Scientist: The target is the restriction alleviation protein Lar from Pseudomonas, possibly just one domain of it: MSGHGELEPCPYCGGHANLSKIGRDWYRIAADHVTGCPLEDFELDCPQSDDQLPLLLRDWNTRVDRRPANCAEKCDQLKAEIAGLKTGYEAYEAQNAALKAEVEALRKTAPSSEVVWCACGDGHAANSYGAGFMAANNGVCENCDAATGKGERS

The starting design is a 67-residue minibinder: ERKDRIKRIKARFRRAALSDGEPYNSLTVTFIDENGRKYVEEYEFPPDFTLSDAIEFYLDIKDEYLQ

Computed backbone of the complex, before any changes:
């Protein structure tokens, strides 16, 4: 690693800038940022190659430049796209939460898998019409009641 | 609302050649909410997009979402 130019300090906090290797693939410019620096979580990388490093160093050392007009427009467009994607993600999450709540509500109101047995051996799901009939009819289901001719039905 | 609060925003600006040798400039932005959930966006920029442009873009995102 040779031929490096000098690095200017961080333009926001004045922290000392260093060039380091990240594994075998990347060079990274990092600065010893003062706590709270706006660039504390910003990383600048290029491939470990002689033709990429000078571009990285130049960019770091000339960071006071103003943006060309079309770059500013591109940045505005990308910012709007990010906002739209975040809104869409938030809407999706809200939809999932609502569907999950709906499923839970349906489970609480759904017929039980528990079975209530008639004396004749027929099984009826709890909370079903047949189970309610038996509860009102001494444990005898509607089919058995009709077959024996017992009692009036309600 | 817990998942709506973004706690941290990281960015990585890369200048690299693609596998076919074409140059690219990219910015990877990672949004991290207060529960540690990550949302990653990657943007490609023209070759004349500078580091200063990438920094301003990142800072604008931070100003909008880290309040």
């Amino acid at each position: 690693m040779s031929g490096h130019g000098e690095l200017e300090p961080c333009p926001y906090c004045g922290g000392h800038a260093n060039l380091s290797k990240i594994g075998r693939d990347w060079y990274r410019i990092a600065a010893d940022h003062v706590t709270g620096c706006p660039l504390e979580d910003f990383e600048l990388d290029c491939p470990q190659s002689d033709d990429q490093l000078p571009l990285l160093l130049r960019d770091w050392n000339t960071r006071v430049d103003r943006r060309p007009a079309n770059c500013a427009e591109k940045c505005d467009q990308l910012k709007a796209e990010i906002a739209g994607l975040k809104t869409g993600y938030e809407a999706y999450e809200a939809q999932n939460a609502a569907l999950k709540a709906e499923v839970e509500a349906l489970r609480k109101t759904a017929p039980s898998s528990e079975v209530v047995w008639c004396a004749c051996g027929d099984g009826h799901a709890a909370n079903s019409y047949g189970a309610g009939f038996m509860a009102a009819n001494n444990g005898v289901c509607e089919n058995c009641d009709a077959a024996t001719g017992k009692g009036e039905r309600s | 609302e817990r998942k709506d609060r973004i706690k941290r925003i990281k960015a990585r600006f890369r200048r690299a050649a693609l596998s076919d040798g074409e140059p690219y400039n990219s910015l990877t932005v990672t949004f991290i909410d207060e529960n540690g959930r990550k949302y990653v966006e990657e943007y490609e920029f023209p070759p004349d997009f500078t580091l200063s442009d990438a920094i301003e873009f990142y800072l604008d995102i931070k100003d909008e979402y880290l309040q």

How does it sit?

Colleague: Its first strand pairs with the target's backbone at Asp41, Glu43 and Asp45, with arginines forming salt bridges alongside. Its helix covers a hydrophobic patch around target Phe42 and also meets the target helix bearing Leu78 and Ile82. These structures and all the outcomes come from computation, with nothing measured at the bench.

Scientist: Take R12L/R15N/D53E. Binder Arg12 forms salt bridges with target Glu43 and Asp45, Arg15 forms one with target Asp59, and Asp53 rests on target Arg67. What happens?

Colleague: The mutant ranks about the same. Leu12 lies along the target strand, Asn15 keeps the backbone hydrogen bond to target Asp45, and Glu53 has no stable partner. The salt bridges go, but so does crowding by target Arg28 and Arg58, so the effects may cancel.

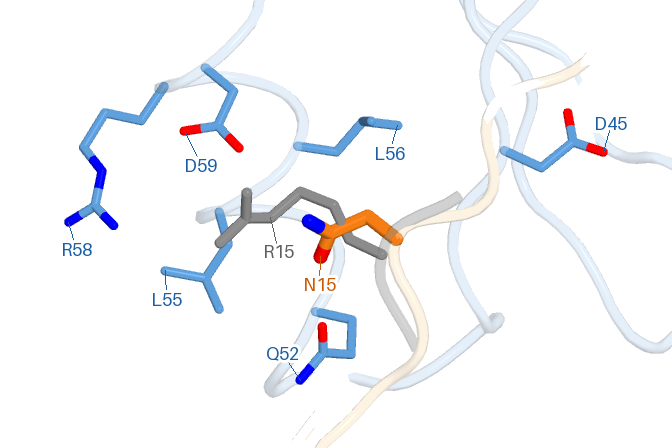
R15N near target Asp45, Arg58 and Asp59, with the old side chain gray, the new one orange and target residues blue. In every panel, a dashed line is a polar contact in that particular model; the text follows the consensus of the predictions, so the two can differ.

Scientist: And F31L/S52T? Binder Phe31 has no lasting contact, while Ser52 hydrogen-bonds to the backbone of target Arg63.

Colleague: The ranking holds level. Thr52 bonds to and touches target Val64 instead, apparently an even trade, and Leu31 stays unengaged.

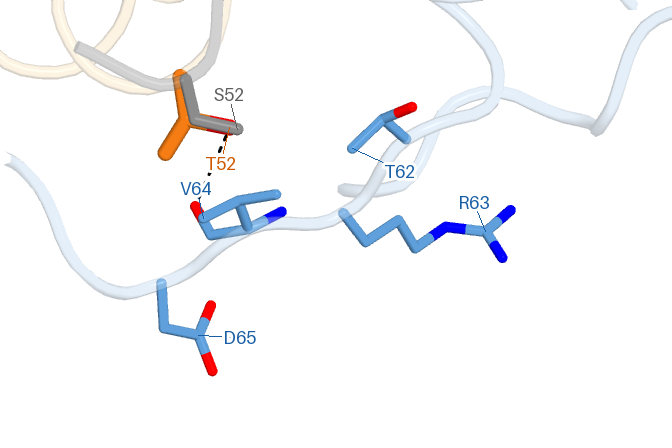
S52T beside target Arg63 and Val64.

Scientist: What about F31Y/R37E, where neither binder residue steadily touches the target?

Colleague: No real difference. The pose moves, but neither replacement finds a partner, so the starting design remains the template.

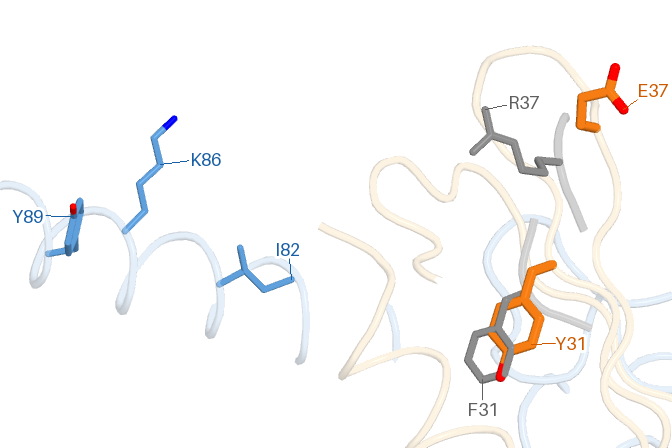
F31Y/R37E with target Ile82, Lys86 and Tyr89.

Scientist: In R12V/I55M/Y58F, binder Arg12 sits by target Glu43, Asp45 and Arg28. Ile55 touches target Tyr12, Leu39 and Phe42, and Tyr58 leans on that same Phe42. How does it fare?

Colleague: It ranks better and becomes the template. In a shifted pose, Met55 reaches target Trp60 and Arg63 while leaving Tyr12, and Phe58 adds target Leu39. Val12 rests on target Asp45. Flexible methionine and a ring without its hydroxyl may suit the greasy patch, and valine avoids repelling target Arg28, though the credit can't be divided.

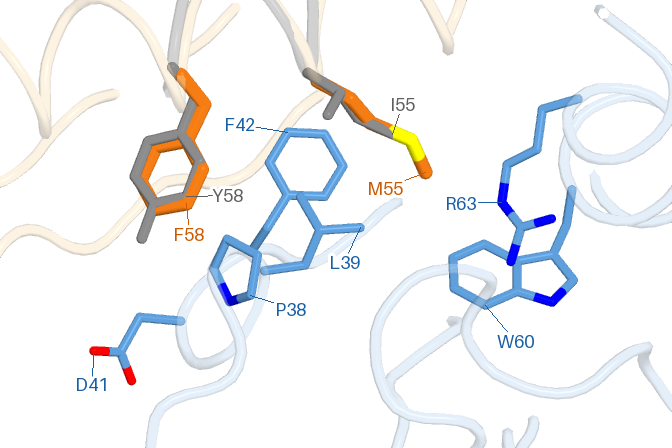
I55M/Y58F around target Leu39, Phe42 and Trp60, with the old binder laid onto the new pose.

Scientist: Next is R14M/F49W. Binder Arg14 lies against target Trp26 and pairs with Asp45, near Arg28. Phe49 now has no steady partner.

Colleague: That one ranks worse. Met14 still touches target Trp26 and Asp45 but cannot form the salt bridge, and Trp49 gains nothing. The lost charge pair is a plausible cause.

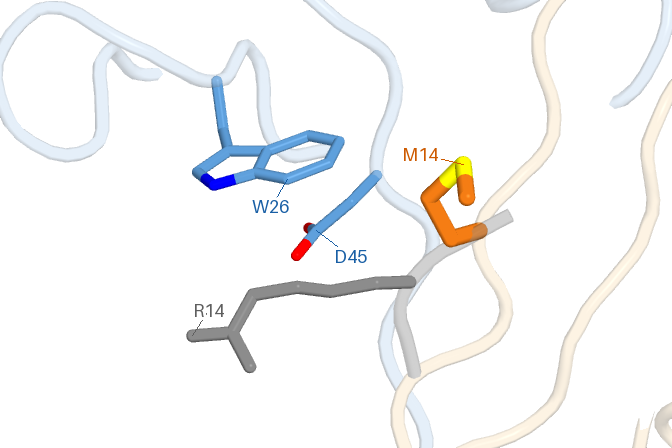
R14M against target Trp26 and Asp45.

Scientist: How about D53M/L59M? Binder Asp53 only grazes target Arg66, and Leu59 sits against target Tyr12, Pro38 and Leu39.

Colleague: This mutant ranks better, and both changes carry forward. Met53 reaches target Cys71, while Met59 keeps leucine's partners. As the pose shifts, binder Phe57 meets target Ile82 and binder Asp60 pairs with target Lys79. A nonpolar side chain at 53 may help seat the binder against that target helix.

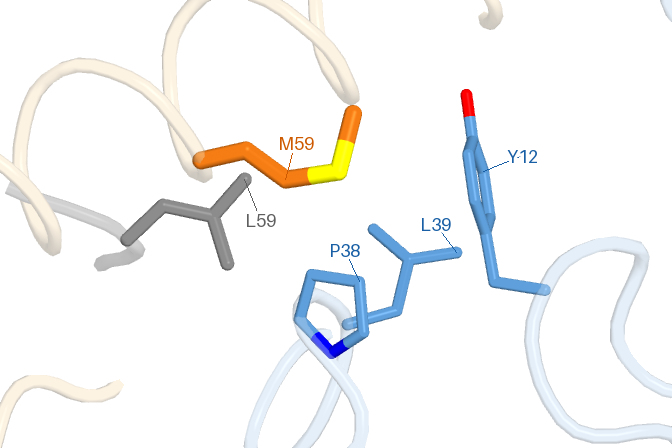
L59M among target Tyr12, Pro38 and Leu39.

Scientist: V12R/M53D restores two original residues. Binder Val12 currently touches target Asp45, and Met53 touches target Cys71. The result?

Colleague: It falls behind the template. Arg12 sits near target Arg28 without regaining its salt bridges, and Asp53 only brushes target Cys71. Either repulsion or lost packing could be responsible.

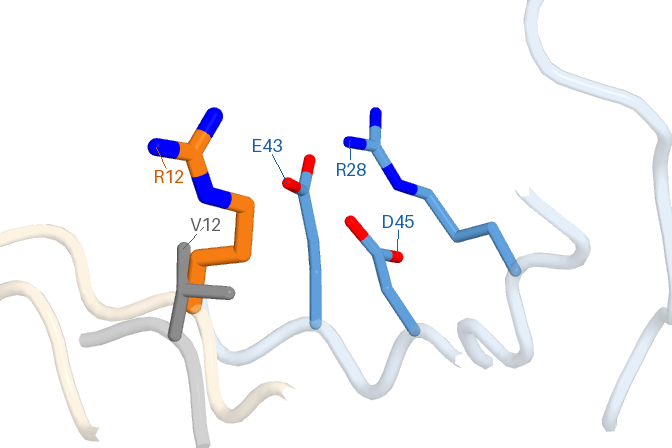
V12R near target Arg28, Glu43 and Asp45.

Scientist: Then R8P/F57M. Binder Arg8 has a salt bridge to target Asp41, and Phe57 lies on target Leu78 and Ile82.

Colleague: It ranks far worse. Neither new residue holds a contact. Proline lacks a backbone NH and may distort the strand, while methionine lacks the ring's broad face, so both are suspects.

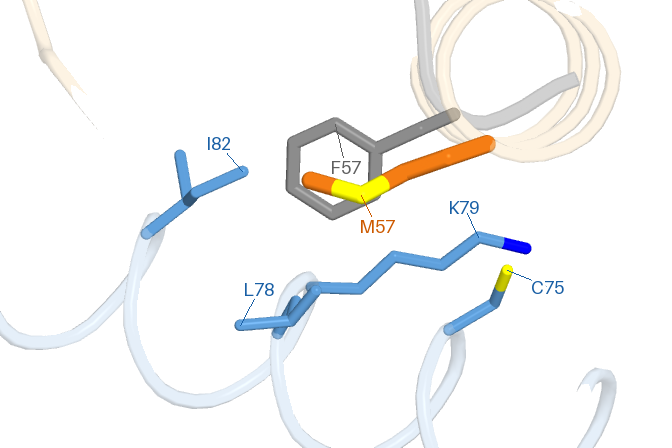
F57M by target Leu78, Lys79 and Ile82.

Scientist: What of A16H/L51A? Binder Ala16 touches target Pro47, and Leu51 nestles among target Phe42, Leu44, Asp59 and Trp60.

Colleague: The pair ranks better, giving a new template. His16 lies against target Trp26, and Ala51 keeps only target Asp59. Binder Arg15 also settles onto target Cys46 and Leu55. The ring contact may help, or the smaller alanine may let neighbors fit more closely.

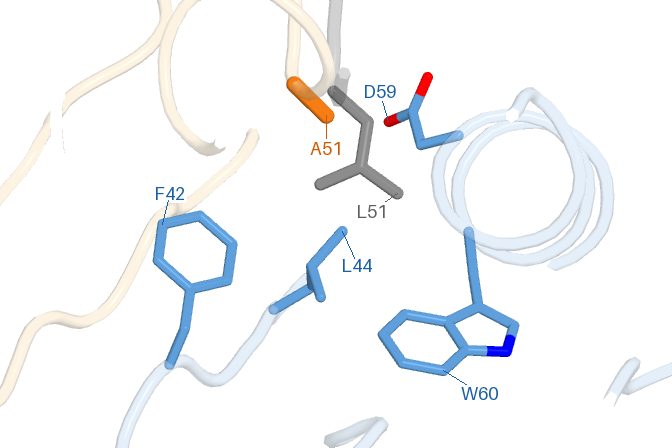
L51A with target Phe42, Leu44, Asp59 and Trp60.

Scientist: Consider I9V/E56R. Binder Ile9 skims target Glu40 and Asp41, and Glu56 rests against target Arg67.

Colleague: The ranking is essentially unchanged. Val9 skims the same residues, and Arg56 has no stable contact. Even charge reversal is tolerated, suggesting Glu56 contributes little.

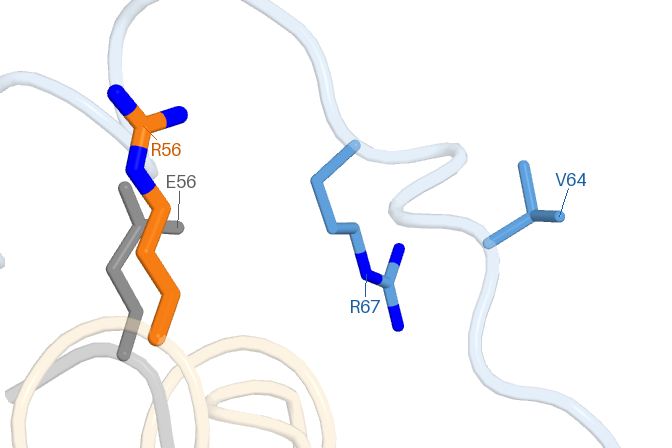
E56R near target Val64 and Arg67.

Scientist: And F31Y/F57H? In this template, binder Phe31 touches target Ile82 and Lys86, while Phe57 covers target Leu78, Lys79 and Ile82.

Colleague: Worse than the template. Both new rings lose their hold on the target helix. Tyr31 was tolerated earlier, although in a different template, so I suspect polar histidine is a poor match for those nonpolar surfaces.

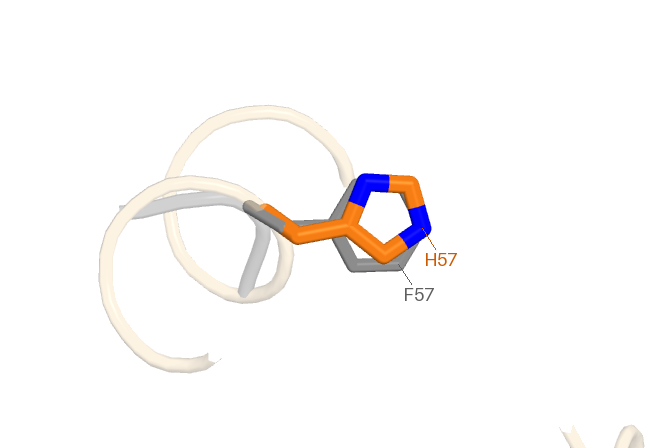
F57H with the old binder laid onto the new pose and no target residue close enough to draw.

Scientist: With A51S/F58L, binder Ala51 starts against target Asp59, and Phe58 spans target Leu39 through Phe42. Where does that land?

Colleague: It ranks far worse. Ser51 touches target Leu44 and makes a backbone hydrogen bond with Asp59, but Leu58 retains only target Phe42. Binder Ala54 and Met55 lose packing too. Removing the ring probably loosens the patch, though the polar serine may add to the damage.

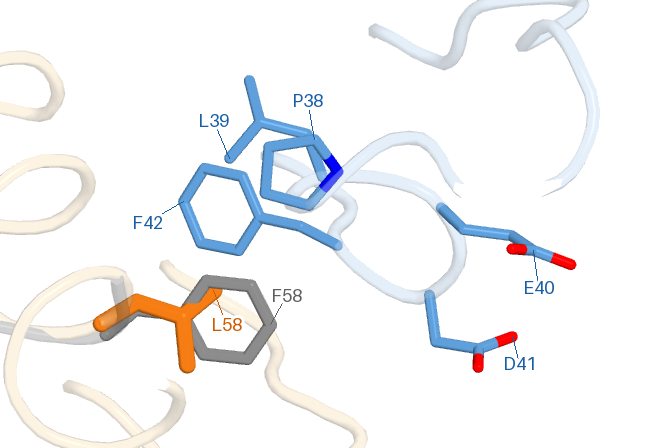
F58L beside target Leu39, Glu40, Asp41 and Phe42.

Scientist: What does F31I/E56S do? Binder Phe31 touches target Ile82 and Lys86, and Glu56 touches target Arg67.

Colleague: It comes out about even. Ile31 disengages and Ser56 hardly reaches target Arg67, so both original contacts look dispensable.

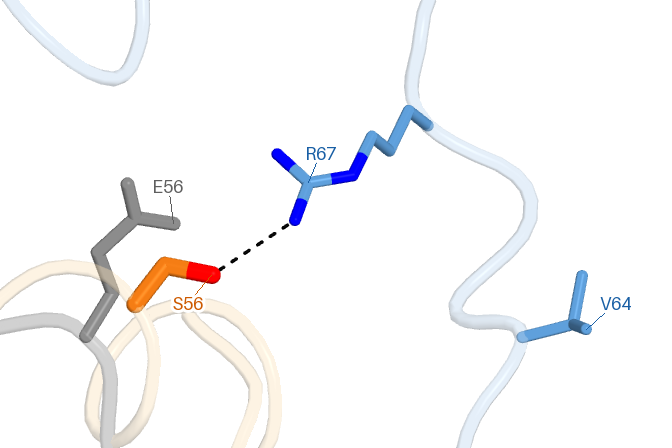
E56S near target Val64 and Arg67.

Scientist: Now A54L/K62R. Binder Ala54 sits on target Phe42, and Lys62 hydrogen-bonds to the target backbone at Cys37, Pro38 and Glu40.

Colleague: The mutant ranks worse. Despite its size, Leu54 only grazes target Phe42, and Arg62 bonds to target Pro38 alone. Leucine may be too bulky here, or lysine's compact tip may fit the loop's carbonyls more neatly.

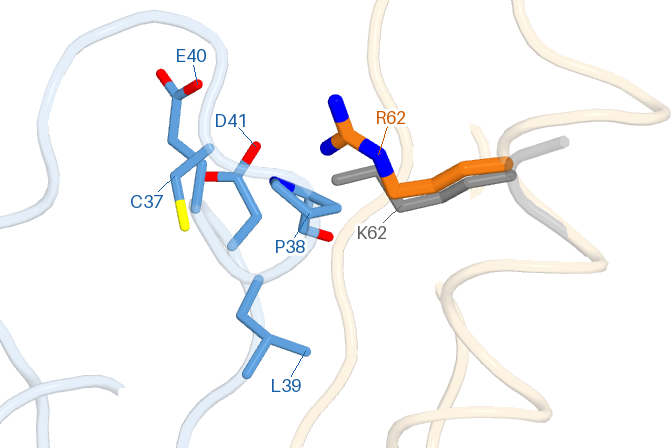
K62R at the target loop around Cys37, Pro38 and Glu40.

Scientist: How does E56Q/F58M compare? Binder Glu56 meets target Arg67, and Phe58 lies across target Leu39 through Phe42.

Colleague: It also ranks worse. Gln56 brushes target Arg63 and Asp65, while Met58, like leucine, keeps only target Phe42. Since position 56 tolerates other changes, the missing ring is the likelier cause.

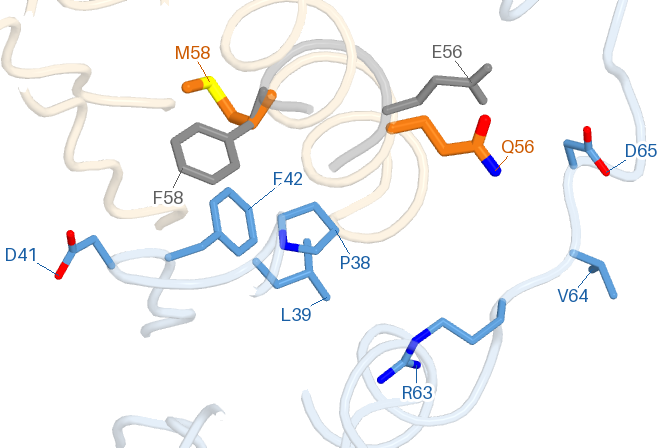
F58M/E56Q near target Leu39, Phe42, Arg63 and Asp65.

Scientist: Take V12K/D48K. Binder Val12 rests on target Asp45, and Asp48 forms a salt bridge with target Lys74.

Colleague: This drops below the template, and the pose shifts. Lys12 still touches target Asp45 but approaches Arg28, and Lys48 loses the salt bridge. Both changes put positive charge by a positive target residue, which plausibly explains the decline.

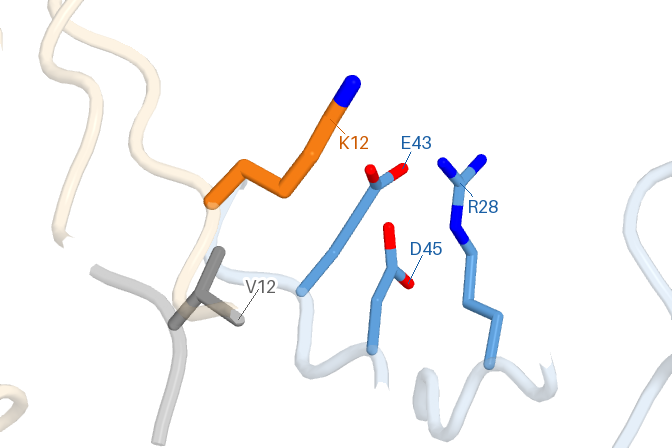
V12K near target Arg28, Glu43 and Asp45.

Scientist: What about E56N/M59K? Binder Glu56 contacts target Arg67, and Met59 contacts target Tyr12, Pro38 and Leu39.

Colleague: It ties with the template, more or less. Asn56 skims target Tyr12, and Lys59 keeps only target Pro38. A new salt bridge from binder Glu64 to target Lys86 may compensate, or position 59 may simply be forgiving.

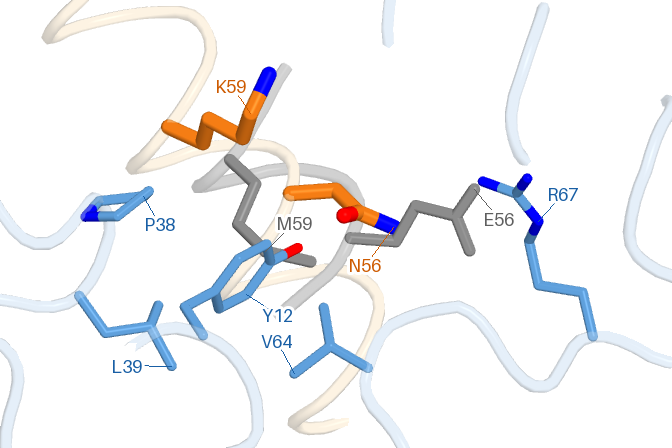
M59K/E56N with target Tyr12, Pro38, Leu39 and Arg67.

Scientist: And L27F/F31L? Binder Leu27 scarcely reaches target Phe42, while Phe31 touches target Ile82 and Lys86.

Colleague: The ranking stays put. Phe27 makes the same faint contact, and Leu31 lets go of the target, again suggesting that this ring is optional.

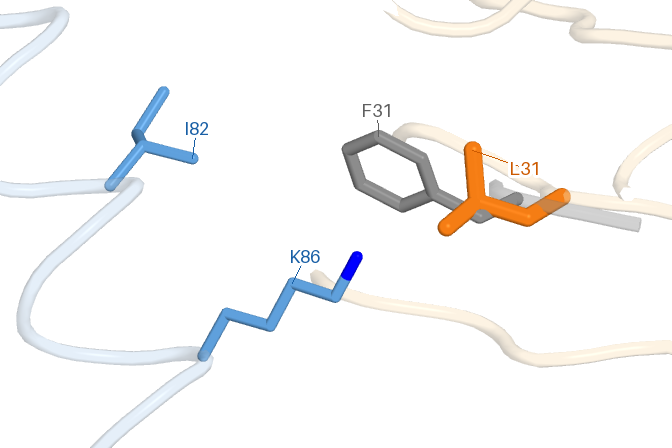
F31L near target Ile82 and Lys86.

Scientist: In R8L/E56H, binder Arg8 pairs with target Asp41, and Glu56 lies against target Arg67. What follows?

Colleague: It ranks worse. Leu8 has no partner, binder Lys10 also leaves target Asp41, and His56 only grazes target Tyr12, Arg66 and Pro68. Together with the proline mutant, this suggests that Arg8's salt bridge matters, though neither mutant isolates it.

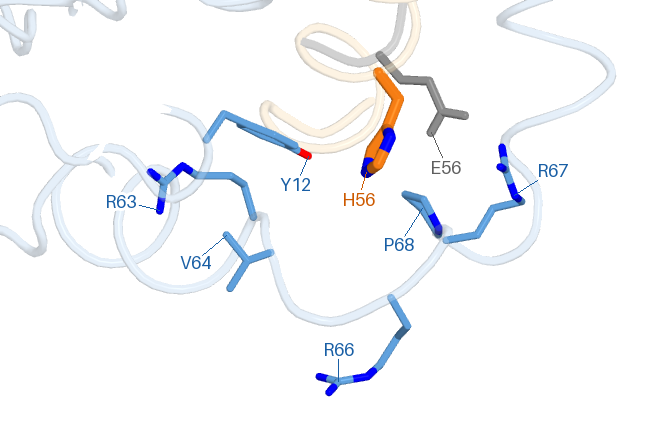
E56H near target Tyr12, Arg66, Arg67 and Pro68.

Scientist: Which design is best overall?

Colleague: The template carrying R12V/A16H/L51A/D53M/I55M/Y58F/L59M. It ranks far better than the start, with a confidently predicted interface, though whether it really binds is unknown. Its sequence is: ERKDRIKRIKAVFRRHALSDGEPYNSLTVTFIDENGRKYVEEYEFPPDFTASMAMEFFMDIKDEYLQ

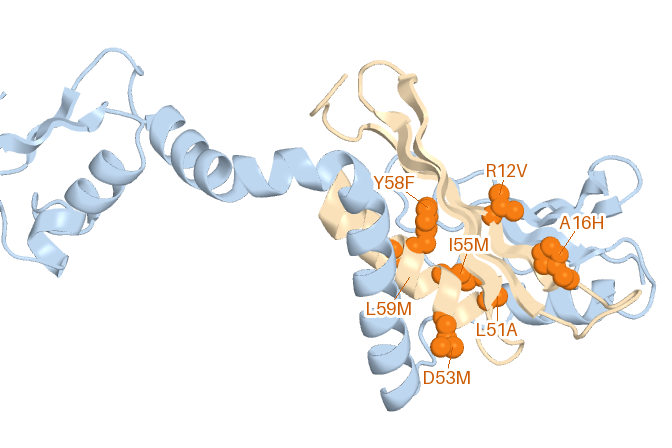
The whole final complex, with the target pale blue, the binder pale orange and side chains that differ from the start as orange spheres.

Scientist: So what does this target want from a binder?

Colleague: The predictions favor a strand that pairs with target Asp41 through Asp45, with arginine at binder positions 8 and 14 for salt bridges. Position 12, near target Arg28, suits an uncharged residue such as valine, and His16 can rest on target Trp26.

On the binder helix, they favor phenylalanine at 58 and methionine at 55 over target Leu39 and Phe42, with small alanines at 51 and 54. Phe57 and Met53 supply nonpolar contact with the target helix, while Lys62 bonds to the loop backbone and Asp48 pairs with target Lys74. Binder positions 31 and 56 appear to accept considerable variety.

The things to avoid are replacing the phenylalanines at 57 or 58, removing the arginines at 8 or 14, adding bulk at 54, and placing positive charge at 12 or 48. Because every mutant combines changes, each of these preferences remains an inference.